Mutating a helical minibinder against an archaeal DsbA-like protein

The target was an archaeal protein with a DsbA-like thioredoxin domain, and the binder was a helical miniprotein of 63 residues.

Target sequence: MNKVIVFSDYSCPFCYLSKKALDMLVGKHDIKLEWIGYEIHPKIPEGGMTLPEMGFEEDYIDVIAGEIKKYALQFDMEINIPERFSNSHLALLLTELARDRGVFKEFNDRVYQDYWVRKIDISDITRLYSYLEELEISRSEIDVFLKTTARERFEENLKLVESYGVSAVPNFIINGKQLRGLQTYEDLKKAL

Starting binder sequence: MSRRLKEFLEEIEKHYGKDDLAYLNAFMFGFQLIMKKGPEGLEILDRLSDEEFDEFVKRFLSQ

Modelled complex:
Amino acid sequence: MNKVIVFSDYSCPFCYLSKKALDMLVGKHDIKLEWIGYEIHPKIPEGGMTLPEMGFEEDYIDVIAGEIKKYALQFDMEINIPERFSNSHLALLLTELARDRGVFKEFNDRVYQDYWVRKIDISDITRLYSYLEELEISRSEIDVFLKTTARERFEENLKLVESYGVSAVPNFIINGKQLRGLQTYEDLKKAL
Amino acid sequence: MSRRLKEFLEEIEKHYGKDDLAYLNAFMFGFQLIMKKGPEGLEILDRLSDEEFDEFVKRFLSQ
């Protein structure tokens, strides 16, 4: 059994780009995956922000968008970068509920796909509730979790971020070895 | 784009080339610094002395 920890954020395009390699690793090997949410964009308000509003200069935006698309094409991934970036906080909290109910992968896949392929606002509470309701988690259960448990789990995850010295996402810990940033499937496999 | 960020990207490109994943990861570092701290995040990088910056680059190149 190989232990893999990934630190990830739904609002990070690089975390979405890393998902295919991670999914291949999990699908081809005996992996115990621990997915840890790390909110790297906490200042995005309700309604979202454009990259210029966040302080990105146009020349940087143009180059990084080109690099992201080049990588996606190289690895046969679809990515459609939204004009407004969503706050990921609620989606990250509800990932913990999905994990508790044994539907982590279904919820995680849906959020990444809807955000980075369909450009659906993942900060939309109505949208997130519907994802979980389709997975047979009631609105009442979601409300209780958010009121009683979500904050503590979020804080526990921040403690893990700190203890592993994680400063960016994606970040992988594979059998105790730390791999920072985007990794190929072969890079991840070599660390098993 | 800030001066230190440009210098960082140039050093990574020089060492690895533009087609290496390390180059995309260097852009990722700059992207996430702004996302976490806003535009003043790049000021942290720009305030590094030449020695501090050289050490930062060396650490990134080593992993």
């Amino acid at each position: 059994m190989n232990k893999v920890i990934v630190f990830s954020d739904y609002s990070c395009p690089f975390c979405y780009l890393s998902k295919k390699a991670l999914d291949m690793l999990v699908g081809k090997h005996d992996i115990k995956l621990e997915w840890i949410g790390y909110e790297i964009h906490p200042k995005i308000p309700e309604g979202g922000m454009t990259l210029p509003e966040m302080g990105f200069e146009e020349d940087y935006i143009d180059v990084i968008a080109g690099e992201i698309k080049k990588y996606a094409l190289q690895f046969d991934m679809e990515i459609n970068i939204p004009e407004r970036f969503s706050n990921s906080h609620l989606a990250l909290l509800l990932t913990e509920l999905a994990r508790d109910r044994g539907v982590f992968k279904e919820f995680n896949d849906r959020v990444y796909q809807d955000y980075w392929v369909r450009k659906i606002d993942i900060s939309d509470i109505t949208r997130l509730y519907s994802y979980l309701e389709e997975l047979e988690i009631s609105r009442s259960e979601i409300d209780v979790f958010l009121k009683t448990t979500a904050r503590e789990r979020f804080e526990e995850n921040l403690k893990l971020v700190e203890s592993y010295g994680v400063s960016a996402v994606p970040n992988f810990i594979i059998n105790g070895k730390q791999l920072r940033g985007l990794q190929t499937y072969e890079d991840l496999k070599k660390a098993l | 784009m800030s001066r230190r960020l440009k210098e960082f990207l140039e050093e990574i490109e020089k060492h690895y080339g533009k087609d290496d994943l390390a180059y995309l990861n260097a852009f990722m570092f700059g992207f996430q610094l702004i996302m976490k701290k806003g535009p003043e995040g790049l000021e942290i990088l720009d305030r590094l002395s030449d020695e501090e910056f050289d050490e930062f680059v060396k650490r990134f190149l080593s992993q």

The site lay around the target's C12-P13-F14-C15 motif. On one side were the loop from Y38 to K43 and a largely hydrophobic patch of L51, M54, F56, Y60 and I64. Elsewhere it was bordered by helical residues E67, K70 and Y71 and by the loops carrying S167 to V169 and G181 to Q183. The binder laid its second helix across this surface, with its first helix against target Y60.

All structures and binding outcomes here were computational estimates, and none was measured. A script chose the mutations, and each mutant was built on and compared with the template, meaning the best design up to that point. Mutations always refer to the binder.

The first mutant, F60I, was expected to be a stronger binder than the starting design. This position in the fourth helix had no steady contact with the target as either residue, but the pose shifted. Binder L5 moved from target Y60 to F56, binder L9 settled against Y60, and the backbone of binder L21 gained a hydrogen bond to target Y71, while the binder's K18 and D19 let go of target K70. The effect was presumably indirect, through the packing of the binder's own helices. F60I became the template.

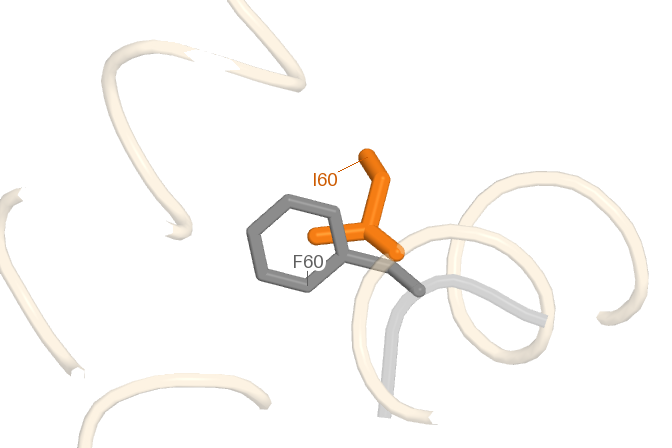
F60I, with the old binder laid onto the new pose and no target residue near enough to draw; in the close-ups, old side chains are gray, new ones orange and target residues blue. Only one of the repeated predictions is pictured each time, with dashes for its possible hydrogen bonds; the text goes by what most predictions agree on, which may be fewer bonds.

L21I/Q32E/M35F was predicted to bind far more weakly. All three positions lay in the second helix. Binder M35 had nestled among target H41, M54 and F56, whereas the stiffer phenylalanine reached only F56. Glutamate at 32 kept the hydrogen bond to the backbone of target V169 but lost I40, and isoleucine at 21 lost the backbone bond to target Y71. Each position gave something up, so the blame could not be assigned.

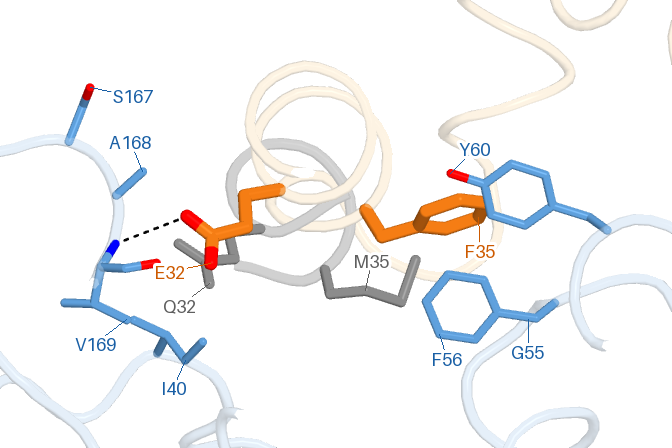
Q32E and M35F with target I40, F56, Y60 and S167 to V169.

With G38A, the expectation was a weaker binder. The glycine, in the loop after the second helix, had only grazed target K43, and alanine added a contact with target M54. However, binder L21, L24 and F31 each lost an interaction, with target Y71, E67 and H41 respectively. Glycine allows backbone angles that other residues resist, so the methyl group may have strained the turn and nudged the helix.

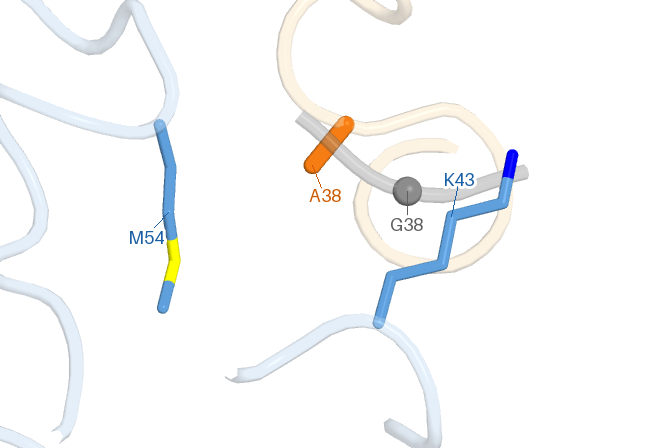
G38A with target K43 and M54.

N25L/F29N/Q63A came out as a much weaker predicted binder. In the second helix, N25 had hydrogen-bonded to the backbone of target L182; leucine lay against target F14 and L182 but had no polar group to make that bond. Binder F29 had covered target S167 and A168, which the smaller asparagine largely vacated. The C-terminal residue hardly met target R180 in either form, so the loosened hold on the two target loops was the likelier cause.

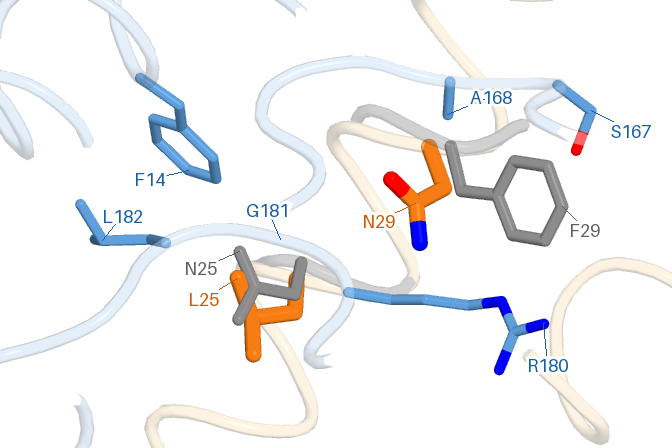
N25L and F29N with target F14, S167, A168 and R180 to L182.

For I12V/L33I/M35P, computed binding fell sharply, and no reliable pose emerged. Binder I12, in the first helix, had made no steady target contact, and L33 had only brushed target S167. Proline was the natural suspect, since it removed the methionine lying against target H41, M54 and F56 and put a residue lacking an amide hydrogen into the main binding helix.

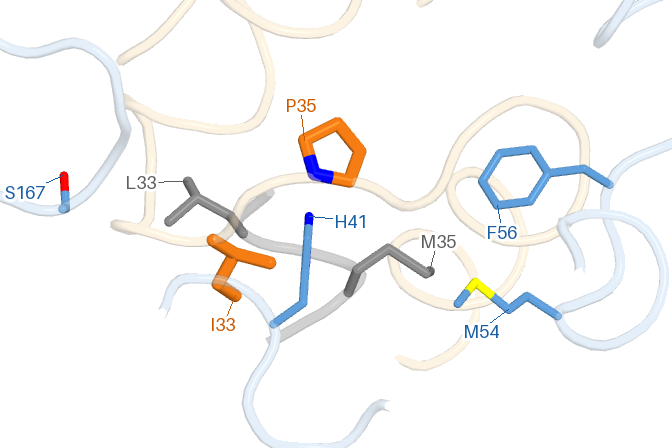
M35P and L33I, with the mutant laid onto the template's pose, beside target H41, M54, F56 and S167.

M1K/F29M/Q32R was also expected to be a far weaker binder, and it could not be placed with confidence. In the template, M1 had rested on target Y60, F29 on target S167 and A168, and Q32 between target I40 and A168, bonded to the V169 backbone. A long, charged arginine may have suited that confined spot poorly, though without a trustworthy pose this remained conjecture.

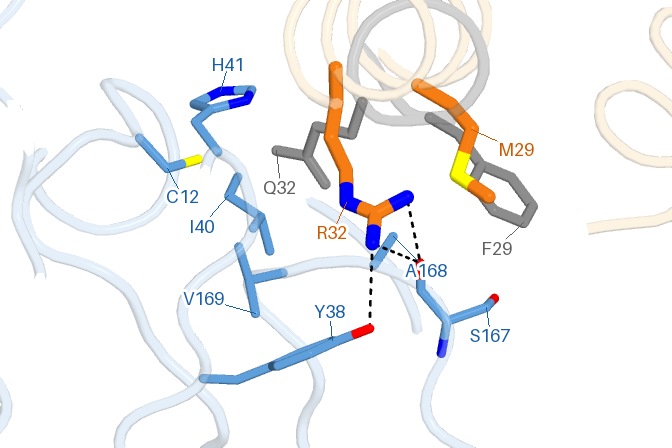
Q32R and F29M with target C12, Y38, I40, H41 and S167 to V169.

Q32L/K36Y/K37E, toward the end of the second helix, brought a large drop in predicted binding. Leucine at 32 found target C12, I40 and H41 but could not bond to the V169 backbone. Tyrosine at 36 lay on target I40 and P42, giving up the lysine's hydrogen bonds to target Y38 and the S167 backbone. Glutamate at 37 formed a salt bridge with target K43. The new contacts apparently did not make up for the lost hydrogen bonds.

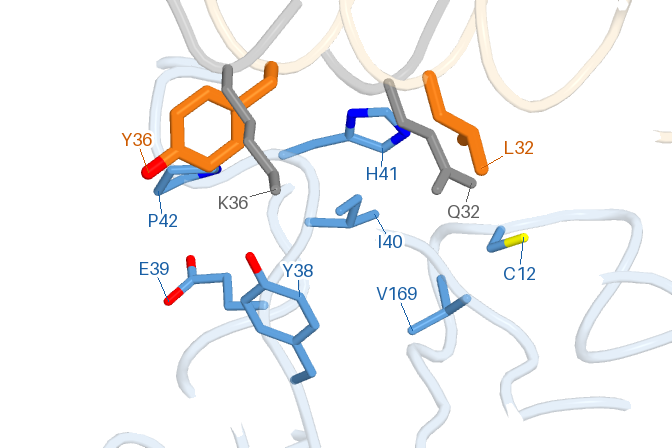
Q32L and K36Y with target C12, Y38 to P42 and V169.

At the other end of that helix, L21V/L24H/N25D was expected to bind much more weakly. Valine was too short to keep the leucine's hold on target Y71 and L182. Histidine at 24 stayed against target F14 and Y71 and traded E67 for L182, putting a polar ring in hydrophobic surroundings. Aspartate at 25 retained the bond to the target L182 backbone but no longer sat snugly on G181 and L182. Together they probably weakened the nonpolar grip at this end.

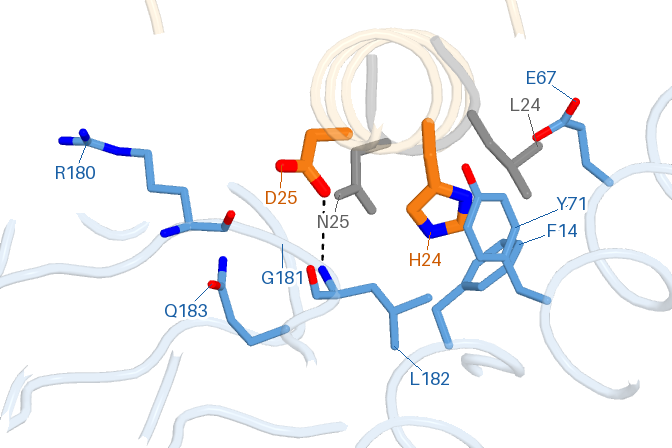
L24H and N25D with target F14, E67, Y71 and R180 to Q183.

The prediction for Q32E/M35R/Q63Y was again a far weaker binder. Glutamate at 32 kept only target A168, losing I40 and the V169 bond. Arginine at 35 stayed by target H41 and bonded to the I40 backbone, but left the hydrophobic M54 and F56. Tyrosine at the C terminus did lie against target R180. The pose shifted, plausibly because two charges had been placed where neutral side chains had fitted.

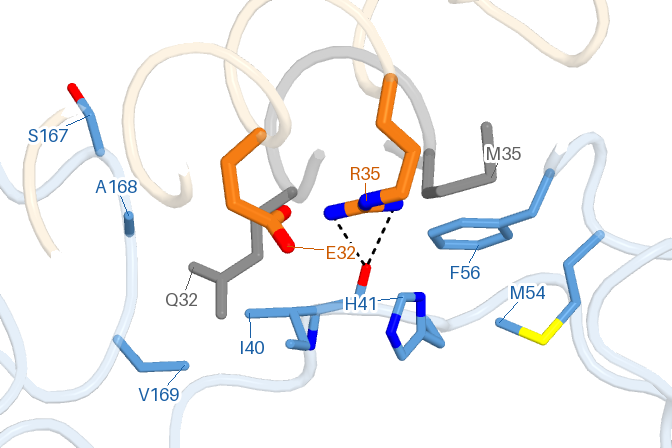
Q32E and M35R with target I40, H41, M54, F56 and S167 to V169.

M28V/Q32F/K36L was computed to be a much weaker binder, with no dependable pose. The mutations ran along the binding face of the second helix. They shortened the methionine that had reached target F14 and removed the side chains that had hydrogen-bonded to target V169, Y38 and S167. Exposed backbone groups need polar partners when covered, which may be why an entirely hydrophobic set fared badly.

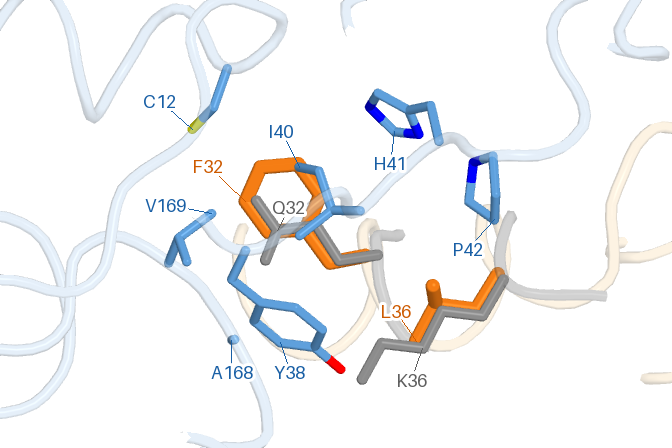
Q32F and K36L with target C12, Y38, I40 to P42, A168 and V169.

L21I/F31L/Q32E likewise fell far below the template in expected binding. Isoleucine at 21 kept its contact with target Y71 but lost the backbone bond and L182. Leucine at 31, in the middle of the helix, moved from target H41, L51 and F56 to Y60 and I64. Glutamate at 32 again lost target I40 and the V169 bond. Unlike glutamine, a charged glutamate cannot donate a hydrogen bond and is costly to bury, although it was never tested alone.

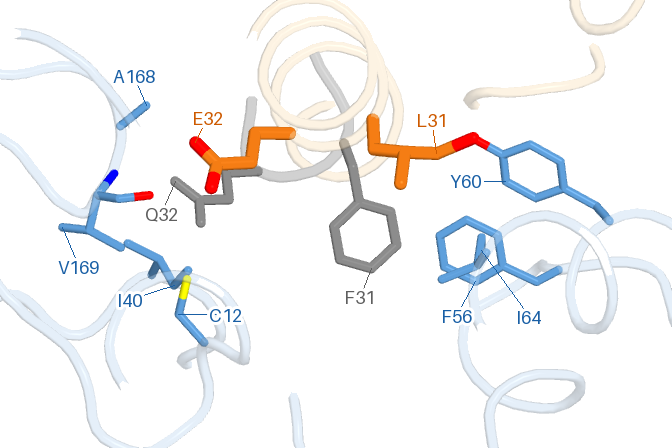
Q32E and F31L with target C12, I40, F56, Y60, I64, A168 and V169.

F27V/F31L/K36R was expected to be a stronger binder. Valine at 27 largely withdrew from target Y60 and I64, while leucine at 31 sat against target F56 and I64. Arginine at 36 lost the lysine's bond to target Y38 but bonded to the backbones of both I40 and S167, a job suited to its several hydrogen-bond donors. Binder M28 also gained target I68, and binder M35 gained L51. Trimming two aromatic rings may have let the helix seat better, but no single mutation could be credited. F31L was evidently acceptable in this company, pointing to L21I or Q32E as the trouble in the previous mutant. This became the template.

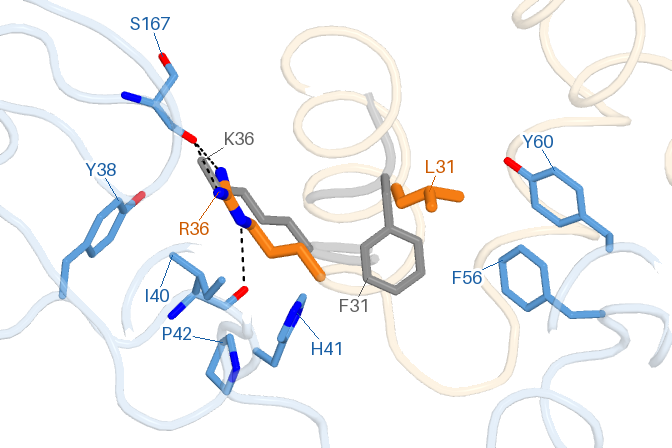
K36R and F31L with target Y38, I40 to P42, F56, Y60 and S167.

K37L left predicted binding essentially unchanged and was not kept. Both side chains only skimmed target K43, as befitted a position at the rim. The neighboring binder R36 exchanged its bond to target S167 for one to the E39 backbone, with no evident net effect.

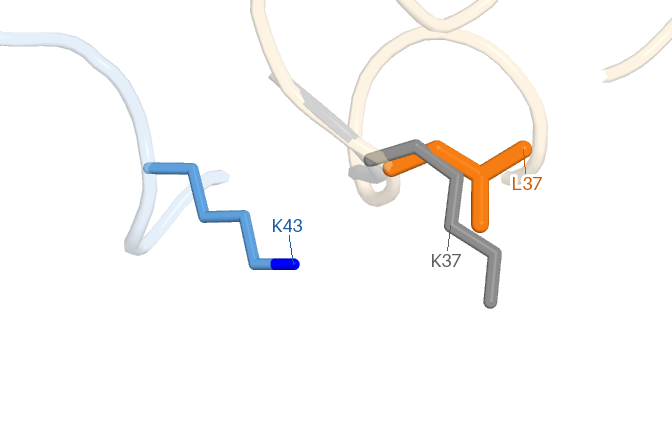
K37L with target K43.

F29Y was expected to bind about as well as the template, which stayed in place. The ring still covered target S167 and A168, and the new hydroxyl bonded to S167. Such a bond, if exposed, may do little more than replace one made to water.

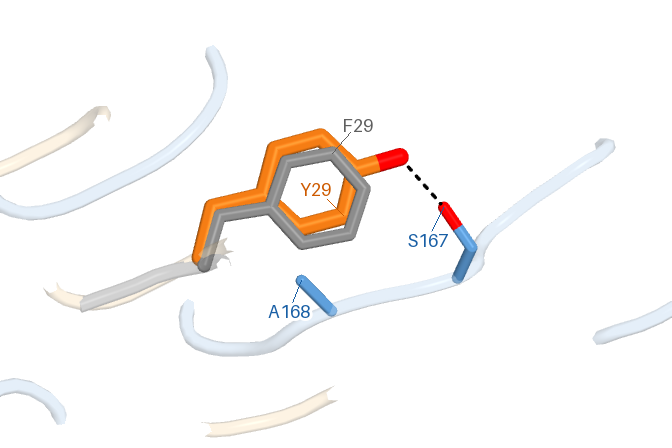
F29Y with target S167 and A168.

L31I, by itself, gave a far weaker predicted binder. Leucine had touched both target F56 and I64, but isoleucine kept only F56. Binder M28, Q32 and M35 also lost target I68, H41 and L51 respectively, despite a few new contacts elsewhere. Since phenylalanine and leucine had both served here, the problem was probably shape: isoleucine branches next to the backbone, which may have disturbed the seating of the helix.

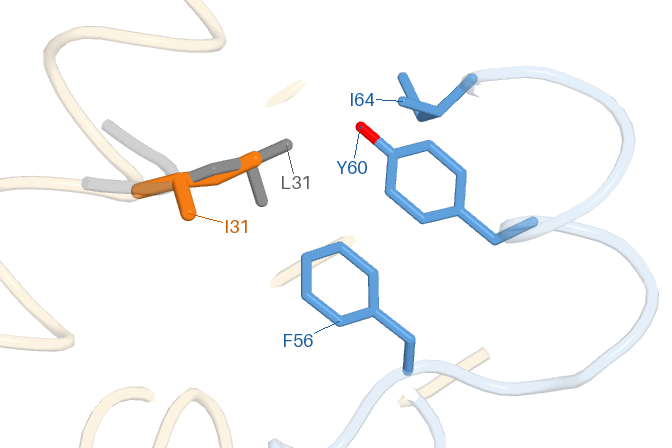
L31I with target F56, Y60 and I64.

No real change in binding was expected from P39V. In the loop after the second helix, proline and valine both rested on target M49, suggesting that either small nonpolar side chain would do. The proline was retained.

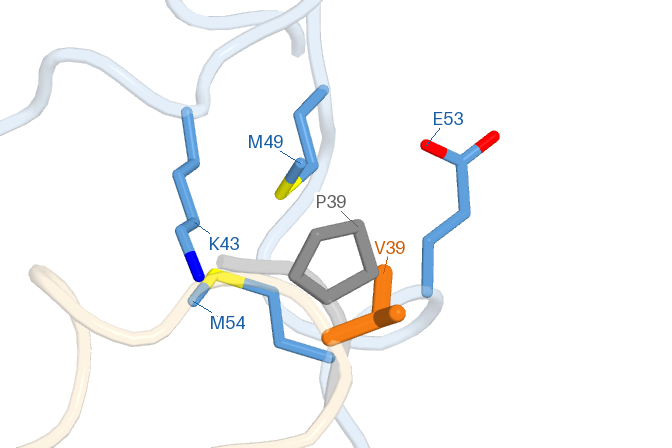
P39V with target K43, M49, E53 and M54.

L24M/L45F/S49D was predicted to be a stronger binder and became the template. Methionine at 24 touched the same target residues as leucine, namely F14, E67 and Y71. Position 45, in the third helix, and position 49, in the following loop, made no steady target contact before or after. Binder R36 picked up target Y38 and P42, while binder M28 lost I68. The contacts did not clearly explain the gain, which may have come from the methionine's flexibility or from the binder's internal packing.

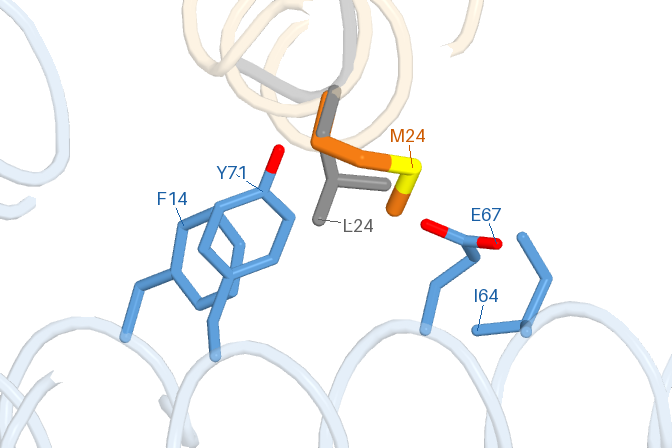
L24M with target F14, I64, E67 and Y71.

K37E made no appreciable difference to expected binding and was not adopted. The lysine had scarcely reached target K43, and glutamate formed a salt bridge with it. Salt bridges open to solvent often contribute little. This also suggested that K37E had not been the main problem in Q32L/K36Y/K37E.

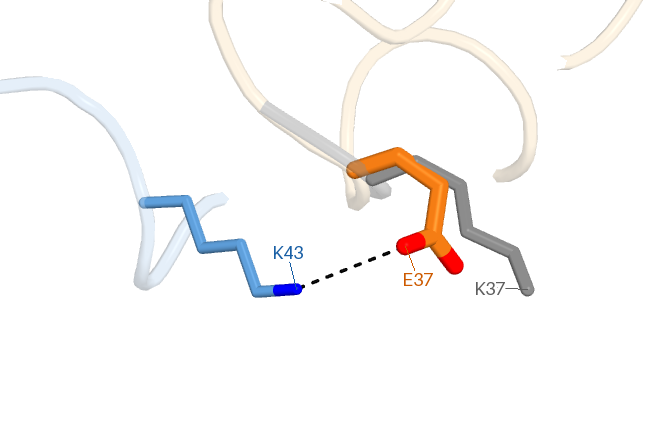
K37E with target K43.

The best design overall carried L24M/F27V/F31L/K36R/L45F/S49D/F60I. It was expected to be a far stronger binder than the starting design, and its interface was modelled with confidence.

Final binder sequence: MSRRLKEFLEEIEKHYGKDDLAYMNAVMFGLQLIMRKGPEGLEIFDRLDDEEFDEFVKRILSQ

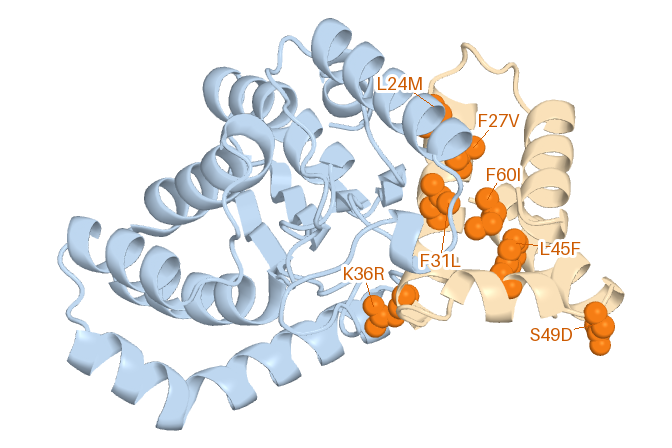
The final complex, with the target pale blue, the binder pale orange and the side chains that differ from the start as orange spheres.

Against this target, the predictions favored one helix combining well-fitted hydrophobic side chains with polar ones that reach the target's backbone. On the hydrophobic side, that meant binder L21 on target Y71 and L182, methionines at 24 and 28 by target F14, an aromatic ring at 29 over target S167 and A168, leucine at 31 against target F56 and I64, and a flexible methionine at 35 among target H41, L51, M54 and F56. Binder L5 and L9 added cover for target Y60. The favored polar residues were binder N25, bonded to the backbone of target L182, binder Q32, bonded to that of V169, and binder R36, bonded to the loop around target I40.

The predictions disfavored isoleucine at 31 and alanine in place of binder G38, each tested alone. Every mutant that replaced binder L21, N25, Q32 or M35, or put tyrosine or leucine at 36, was expected to bind far more weakly, though all of these carried several mutations. An extra hydrogen bond or salt bridge at the rim brought no predicted benefit, whereas positions away from the interface, such as binder residue 60, were worth exploring.